An arginine on a β-strand, sharing its surroundings with phenylalanines and a tyrosine, puts a positive charge into an otherwise oily part of this binding site. The target is fatty acid-binding protein, liver-like isoform X1, from Dryophthorinae weevils, and the binder is a 122-residue nanobody, numbered sequentially along its chain. All structures and binding effects here are computed rather than measured, and may be mistaken.

Target: MGLEGKYEEVKSEGFEAFFKALSAGRPEGQQPRGPPKTPNKSLSISINGDQVTVDRGEEFKPTYTLNKEVDVQGLGGKPVKTKAALAGDQLTVESTDENGTFKRVYALAGSELTVTYSSSKSGVPQATRVFKKL

Starting nanobody: QVQLVESGGGLVQPGGSLRLSCAASGFTISDALMGWYRQAPGKQRELVARFLLGGRILYADSVKGRFTISGDNAKNTVYLQMNSLKPEDTAVYYCNAGFPIIPNTDEYYDYWGQGTQVTVSS

In silico complex, binder last:
């Protein structure tokens, strides 16, 4: 599969502005200070039937069920409604909680995977991570 | 407003034990992904132990079986129990609180404590 494989991050953009806009109006203790941290620059995608695993290492290795909304356990045990769709070399994942809908789009073009993060909240700019397919 | 205060570090002989504490204020520890990191002189800061989404706990290979992370919600405090200490465990230990503002994501921001020194005599 074209999207399946291993990837290495080459750049990221817009996360500071994205999290700042997304957190506006939240308590001061939930306001971000600078860009988010990820524990791993590598990423791998595997597809087995209607199951897609996006593996960022032991800290984050979700498996999504295509075209089926499922509840995934969030912080404090709170369920998060999540759905995923695959079209060609593009995986779209939407997660919904009380704060809105958050979208991640994994789009492969050639050997470059662009992951775009967006929110249904008005005024929130997009953020991206770009990976090179290994 | 978010504050993390580590304590319990000190000097200990090889094979000994210490328990580190991280008292949190400005948030409830169950609303964050709590963890411990360490940094030895001249080295990069490295993961020791942390809570993950879904109730899992991740330990660095070098501490598995010797260290245990735990939390006490009533005291809003996270602990690192360190047993069978080795000279290689000598480092400043930092408490970390991760806040995944986007649900179910590998993207989060965090706060750090000031650190507490652990020295294992050789």
């Amino acid at each position: 599969m074209g999207l399946e494989g291993k990837y290495e991050e080459v750049k990221s953009e817009g996360f500071e502005a994205f999290f700042k806009a997304l957190s506006a109006g939240r308590p001061e203790g939930q306001q971000p200070r600078g860009p988010p941290k990820t524990p791993n620059k590598s990423l791998s995608i595997s597809i087995n039937g209607d199951q897609v695993t996006v593996d960022r290492g032991e800290e984050f290795k979700p498996t999504y069920t295509l075209n089926k909304e499922v509840d995934v356990q969030g912080l404090g045990g709170k369920p998060v409604k999540t759905k995923a769709a695959l079209a060609g070399d593009q995986l779209t994942v939407e997660s919904t909680d009380e704060n809105g809908t958050f979208k991640r789009v994994y789009a492969l073009a050639g050997s470059e995977l662009t992951v775009t993060y967006s929110s249904s909240k008005s005024g929130v700019p997009q953020a991206t991570r770009v990976f090179k397919k290994l | 407003q978010v504050q993390l205060v580590e304590s319990g570090g000190g000097l200990v002989q090889p094979g000994g034990s210490l328990r580190l504490s991280c008292a949190a204020s400005g948030f409830t520890i169950s609303d964050a992904l709590m963890g411990w990191y360490r940094q030895a002189p001249g080295k990069q800061r490295e993961l020791v132990a942390r809570f993950l989404l879904g109730g899992r706990i991740l330990y660095a290979d070098s501490v598995k079986g010797r260290f245990t992370i735990s939390g006490d919600n009533a005291k809003n405090t996270v602990y690192l129990q360190m047993n069978s200490l080795k000279p290689e465990d000598t480092a400043v230990y930092y408490c970390n609180a991760g806040f995944p503002i986007i649900p179910n994501t590998d993207e989060y921001y965090d706060y750090w404590g000031q650190g507490t020194q652990v020295t294992v005599s050789s």

That arginine is target R129, and it forms a salt bridge with E107 in the nanobody's CDR3. Nearby, binder I101, I102 and P103 rest against hydrophobic target residues, including F18, F19, L22, V80 and F102. CDR2 meets the target's loop at E59 and its strand at L75. Each variant is compared with the reference, the best design so far, which is initially the starting nanobody.

The first variant is L53Y+Y111N. In CDR2, L53 lies against target G74 and L75, while Y111 in CDR3 hydrogen-bonds to the backbone of target Q31. The pair is predicted to boost binding greatly and becomes the reference. Y53 keeps the L75 contact and reaches target F60, whereas N111 only grazes target G29. Binder D31 gains a salt bridge with target K78, and binder N104 a hydrogen bond to the backbone of target Q73. A ring spanning two hydrophobic residues is a plausible benefit, although this comparison cannot divide the credit.

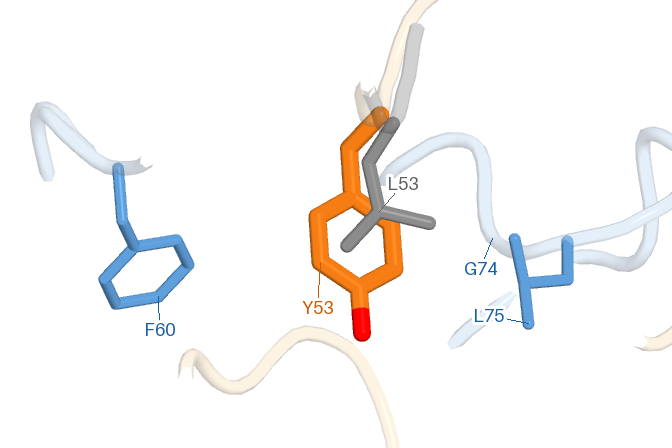
L53Y beside target F60, G74 and L75, with the old side chain in gray, the new one in orange and target residues in blue. Throughout, dashed lines are the polar contacts of just the one model drawn; only those that persist from model to model count as bonds in the text.

R50Y+L58E alters two CDR2 residues. R50 sits near the like charge of target K37, and L58 rests against target E58 and E59. The prediction is that binding diminishes sharply, with no reliable placement of the nanobody. Removing a positive charge near lysine looks helpful, but putting a glutamate beside two others may cost more.

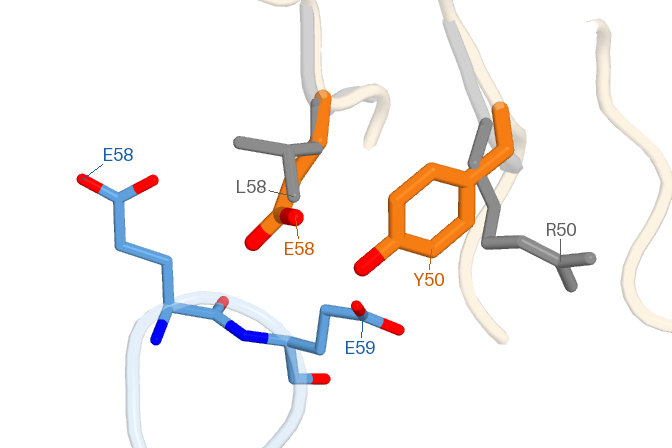
R50Y+L58E laid onto the reference pose, with target E58 and E59.

In L52T+I102R, the CDR2 leucine being replaced touches target E59, and the CDR3 isoleucine contacts target F18 and F102. This variant is predicted to diminish binding severely, and its pose is uncertain. Burying an arginine among phenylalanines could be costly, though the shorter, more polar threonine may also contribute.

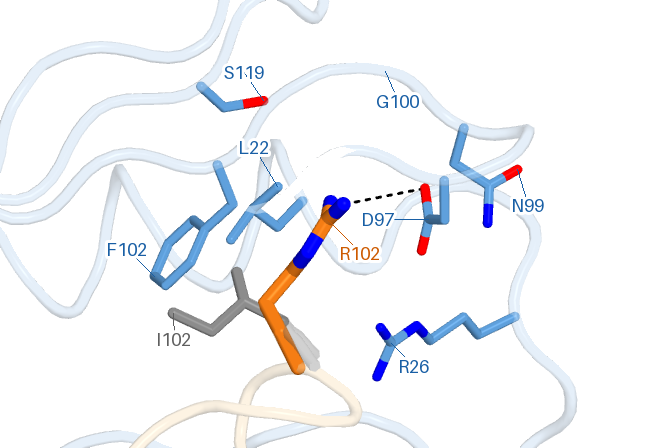
I102R with surrounding target residues, including L22, R26, D97 and F102.

Y53F+L58P removes the hydroxyl from the ring that contacts target F60 and L75, and replaces the leucine lying on target E58 and E59. A large drop in binding is predicted, without a trustworthy model of the complex. Proline restricts the backbone and lacks an amide hydrogen, so it may distort the edge of CDR2. The hydroxyl's own importance remains unresolved.

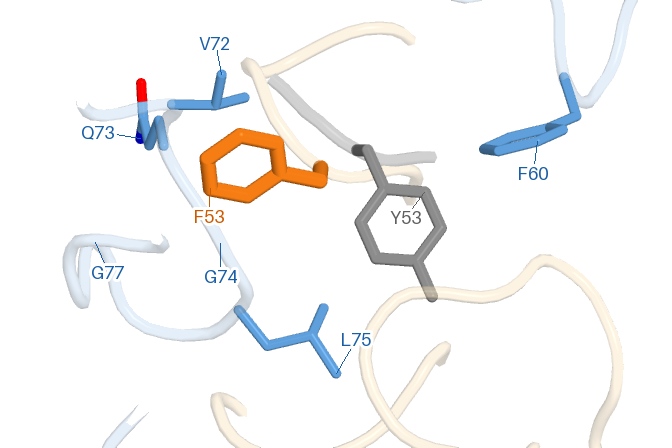
Y53F laid onto the reference pose, near target F60, V72, G74 and L75.

N104F+D106E lies within CDR3. N104 hydrogen-bonds to the backbone of target Q73, while D106 touches target P39 and F60 and forms a salt bridge with target R56. Together the mutations are predicted to diminish binding greatly. F104 settles against target V72 and V80, but the Q73 bond disappears, and E106 keeps its packing while losing the salt bridge. Binder E107 also loses its hydrogen bond to target Y117, and binder D31 its salt bridge. Added hydrophobic contact apparently fails to repay these polar losses.

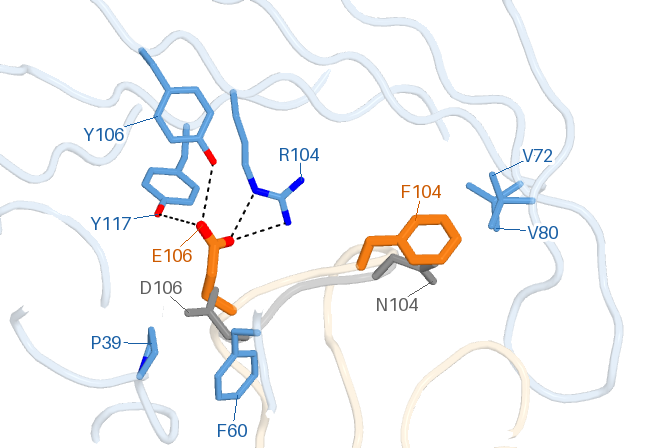
N104F+D106E among target residues including P39, F60, V72, V80 and R104.

T105L changes a single CDR3 residue, a threonine that only brushes target F60 and R104. Predicted binding diminishes substantially. The leucine does contact target R104 and Y117, and new hydrogen bonds appear elsewhere, but binder D31, R56 and N104 lose their links to target K78, E58 and Q73, respectively. The larger side chain probably shifts how the nanobody sits. A lightly contacting residue does not necessarily mark a space worth filling.

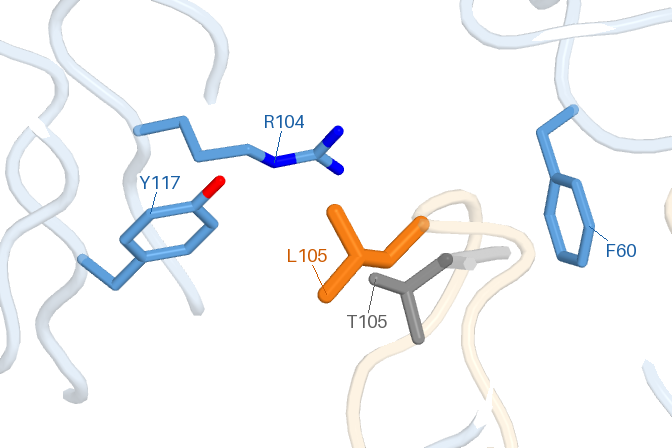
T105L with target F60, R104 and Y117.

N104H+Y109I replaces the asparagine bonded to target Q73 together with a well-connected CDR3 tyrosine. Y109 lies against target F19, P32, P35 and P36 and hydrogen-bonds to the backbone of target G34. The variant is predicted to diminish binding markedly and yields no dependable pose. Aromatic rings stack well on prolines, and isoleucine offers neither that flat face nor a hydroxyl. Histidine may also fit poorly in the asparagine's place.

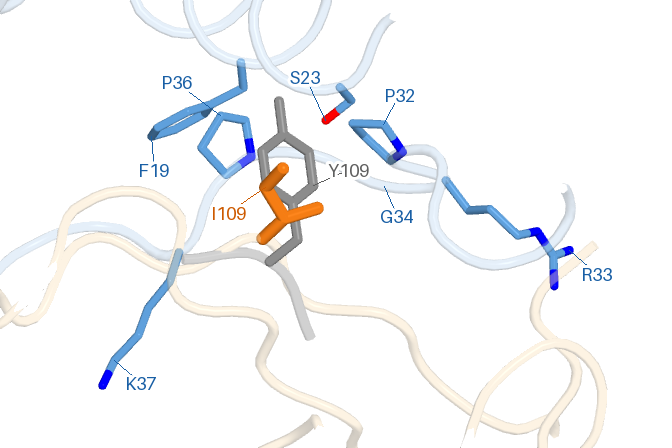
Y109I near target F19, P32, G34, P36 and K37.

N104H+Y109V changes the same Q73-bonded asparagine and puts a still smaller residue in place of the tyrosine on the proline-rich loop. Again the predicted loss of binding is large and the complex ill defined. Because both variants contain H104, they cannot tell us whether the histidine, the missing ring or both are responsible.

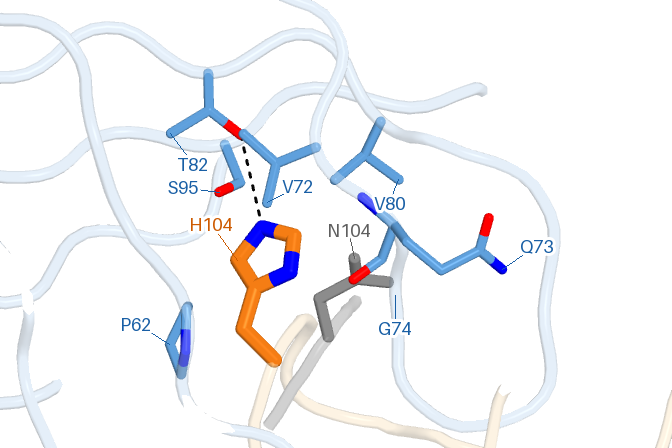
N104H with target residues including V72, Q73, V80 and S95.

R56Y+P103W introduces two aromatic residues. Binder R56, in CDR2, hydrogen-bonds to the backbone of target E58, and P103 nestles against target V80, D97 and F102. These mutations are expected to diminish binding steeply, and no convincing pose emerges. Tryptophan may be too large for the proline's niche and would relax its constraint on CDR3, while Y56 removes a positive charge near an acidic loop.

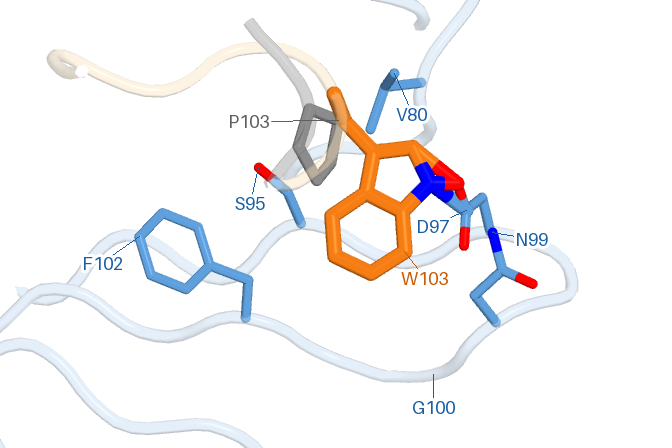
P103W near target V80, S95, D97 and F102.

L58R+E107D changes the leucine on target E58 and E59 and shortens the glutamate paired with target R129. E107 also contacts target F15 and F19 and hydrogen-bonds to target Y117. Binding is predicted to diminish greatly, with the nanobody's position left in doubt. Aspartate preserves the charge but may not reach both polar partners. Arginine might seem suited to the acidic loop, yet every variant replacing L58 has fared poorly, always alongside another mutation.

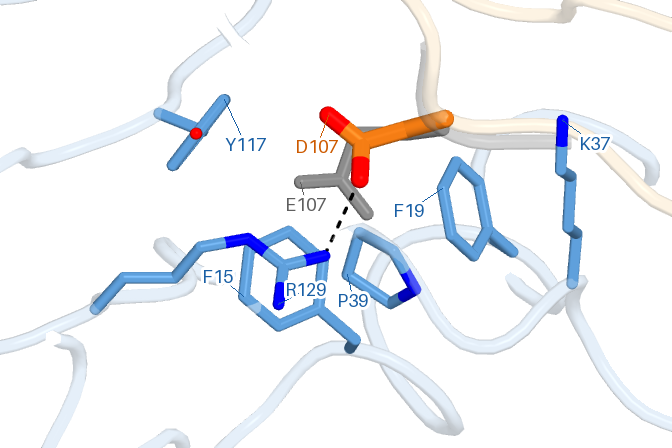
E107D with target F15, F19, Y117 and R129.

D110E lengthens a CDR3 aspartate that makes only glancing contact with target K37. This mutation is predicted to boost binding, and the variant becomes the reference. E110 lies along K37, and its backbone hydrogen-bonds to that of target P35. Binder R50 no longer sits close to K37, although binder V2 loses its contact with target G29 and binder R56 its bond to target E58. The extra methylene may let CDR3 settle more closely against the target loop; no new salt bridge is seen.

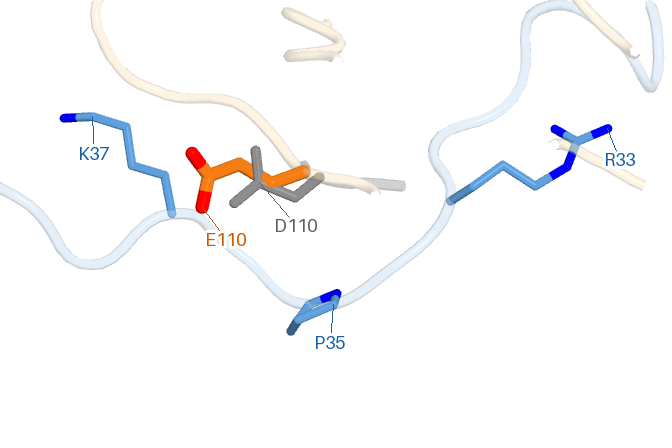
D110E beside target R33, P35 and K37.

Y53I replaces the CDR2 ring spanning target F60 and L75 with a branched aliphatic side chain. It is predicted to diminish binding. I53 touches target G74 instead, and binder N104 loses its bond to target Q73; gains elsewhere do not compensate. This single mutation supports a role for Y53 in the first variant's gain, and suggests that shape and reach matter here beyond hydrophobicity.

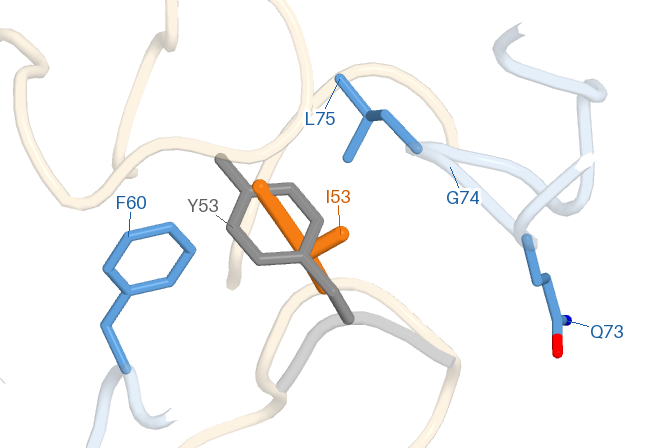
Y53I with target F60, Q73, G74 and L75.

L52R puts a positive charge where the CDR2 leucine rests on target E59. The computed effect is to diminish binding drastically, leaving no credible pose. With no new contacts to inspect, the cause is unclear, but a neighboring glutamate evidently does not guarantee a useful salt bridge. The position may need leucine's compact nonpolar shape, which would also fit the result with threonine.

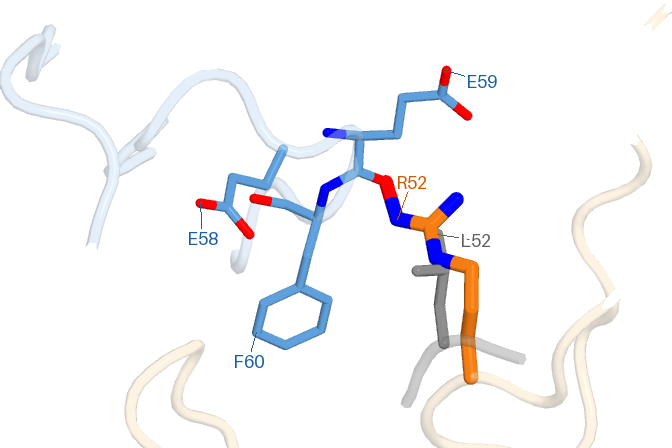
L52R near target E58, E59 and F60.

T105L+N111Y combines the earlier leucine mutation with a return to the starting tyrosine. In the reference, T105 skims target F60, R104 and Y117, and N111 rests on target R33. The combination is predicted to diminish binding heavily. L105 contacts F60, and Y111 restores the bond to the backbone of target Q31. However, binder Y53 leaves F60, binder P103 leaves target D97, and the binder's D31 salt bridge breaks. T105L was already damaging alone, so the tyrosine cannot be blamed from this result.

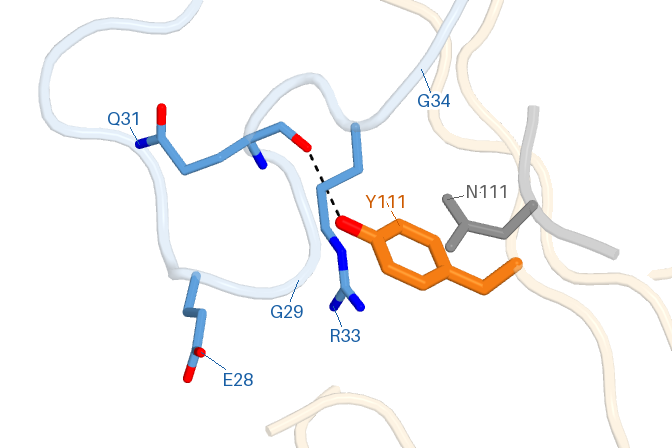
N111Y near target E28, G29, Q31 and R33.

G54L adds a side chain to a CDR2 glycine that scarcely meets target Q73. A pronounced fall in binding is predicted. L54 contacts Q73, but the backbone of binder N104 loses its hydrogen bond to target R104. Glycine may permit a turn or a close approach that leucine hinders, with effects reaching CDR3.

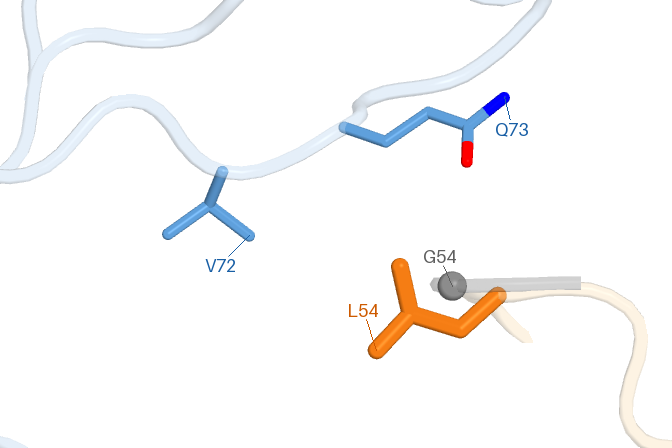
G54L with target V72 and Q73.

The best design overall carries L53Y+D110E+Y111N. It has a confidently modelled interface and is predicted to boost binding greatly over the starting nanobody.

Final nanobody: QVQLVESGGGLVQPGGSLRLSCAASGFTISDALMGWYRQAPGKQRELVARFLYGGRILYADSVKGRFTISGDNAKNTVYLQMNSLKPEDTAVYYCNAGFPIIPNTDEYYENWGQGTQVTVSS

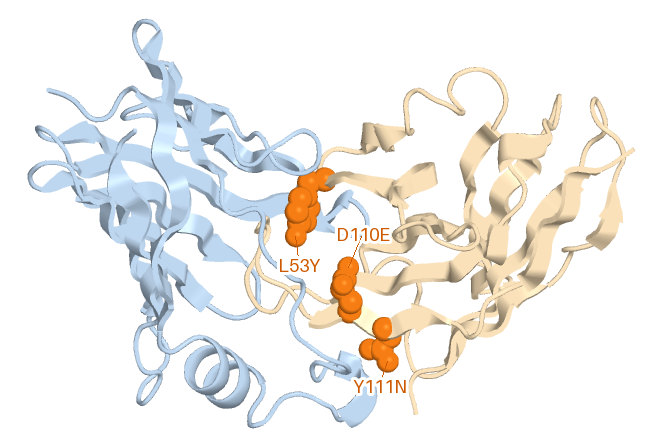
The final complex, with the target in pale blue, the binder in pale orange and side chains that differ from the start as orange spheres.

For this target, the predictions favor a CDR3 that combines hydrophobic packing with precisely placed polar groups. Binder I101, I102 and P103 supply compact nonpolar side chains, N104 bonds to target Q73, D106 pairs with target R56, and E107 reaches target Y117 and R129. Along the proline-rich loop, binder Y109 provides a flat ring, while Y108 and E110 make backbone hydrogen bonds. Most of these preferences rest on contacts or paired mutations; single mutations directly favor glutamate over aspartate at 110 and threonine over leucine at 105.

In CDR2, the predictions favor Y53 spanning target F60 and L75, glycine at 54, leucine at 52 and, less certainly, leucine at 58. Binder D31 adds a CDR1 salt bridge to target K78. The changes to avoid are added bulk at binder positions 54 and 105, arginine at 52 and, more tentatively, charge or large rings in place of I102 and P103, or packing gained at the expense of CDR3's polar contacts.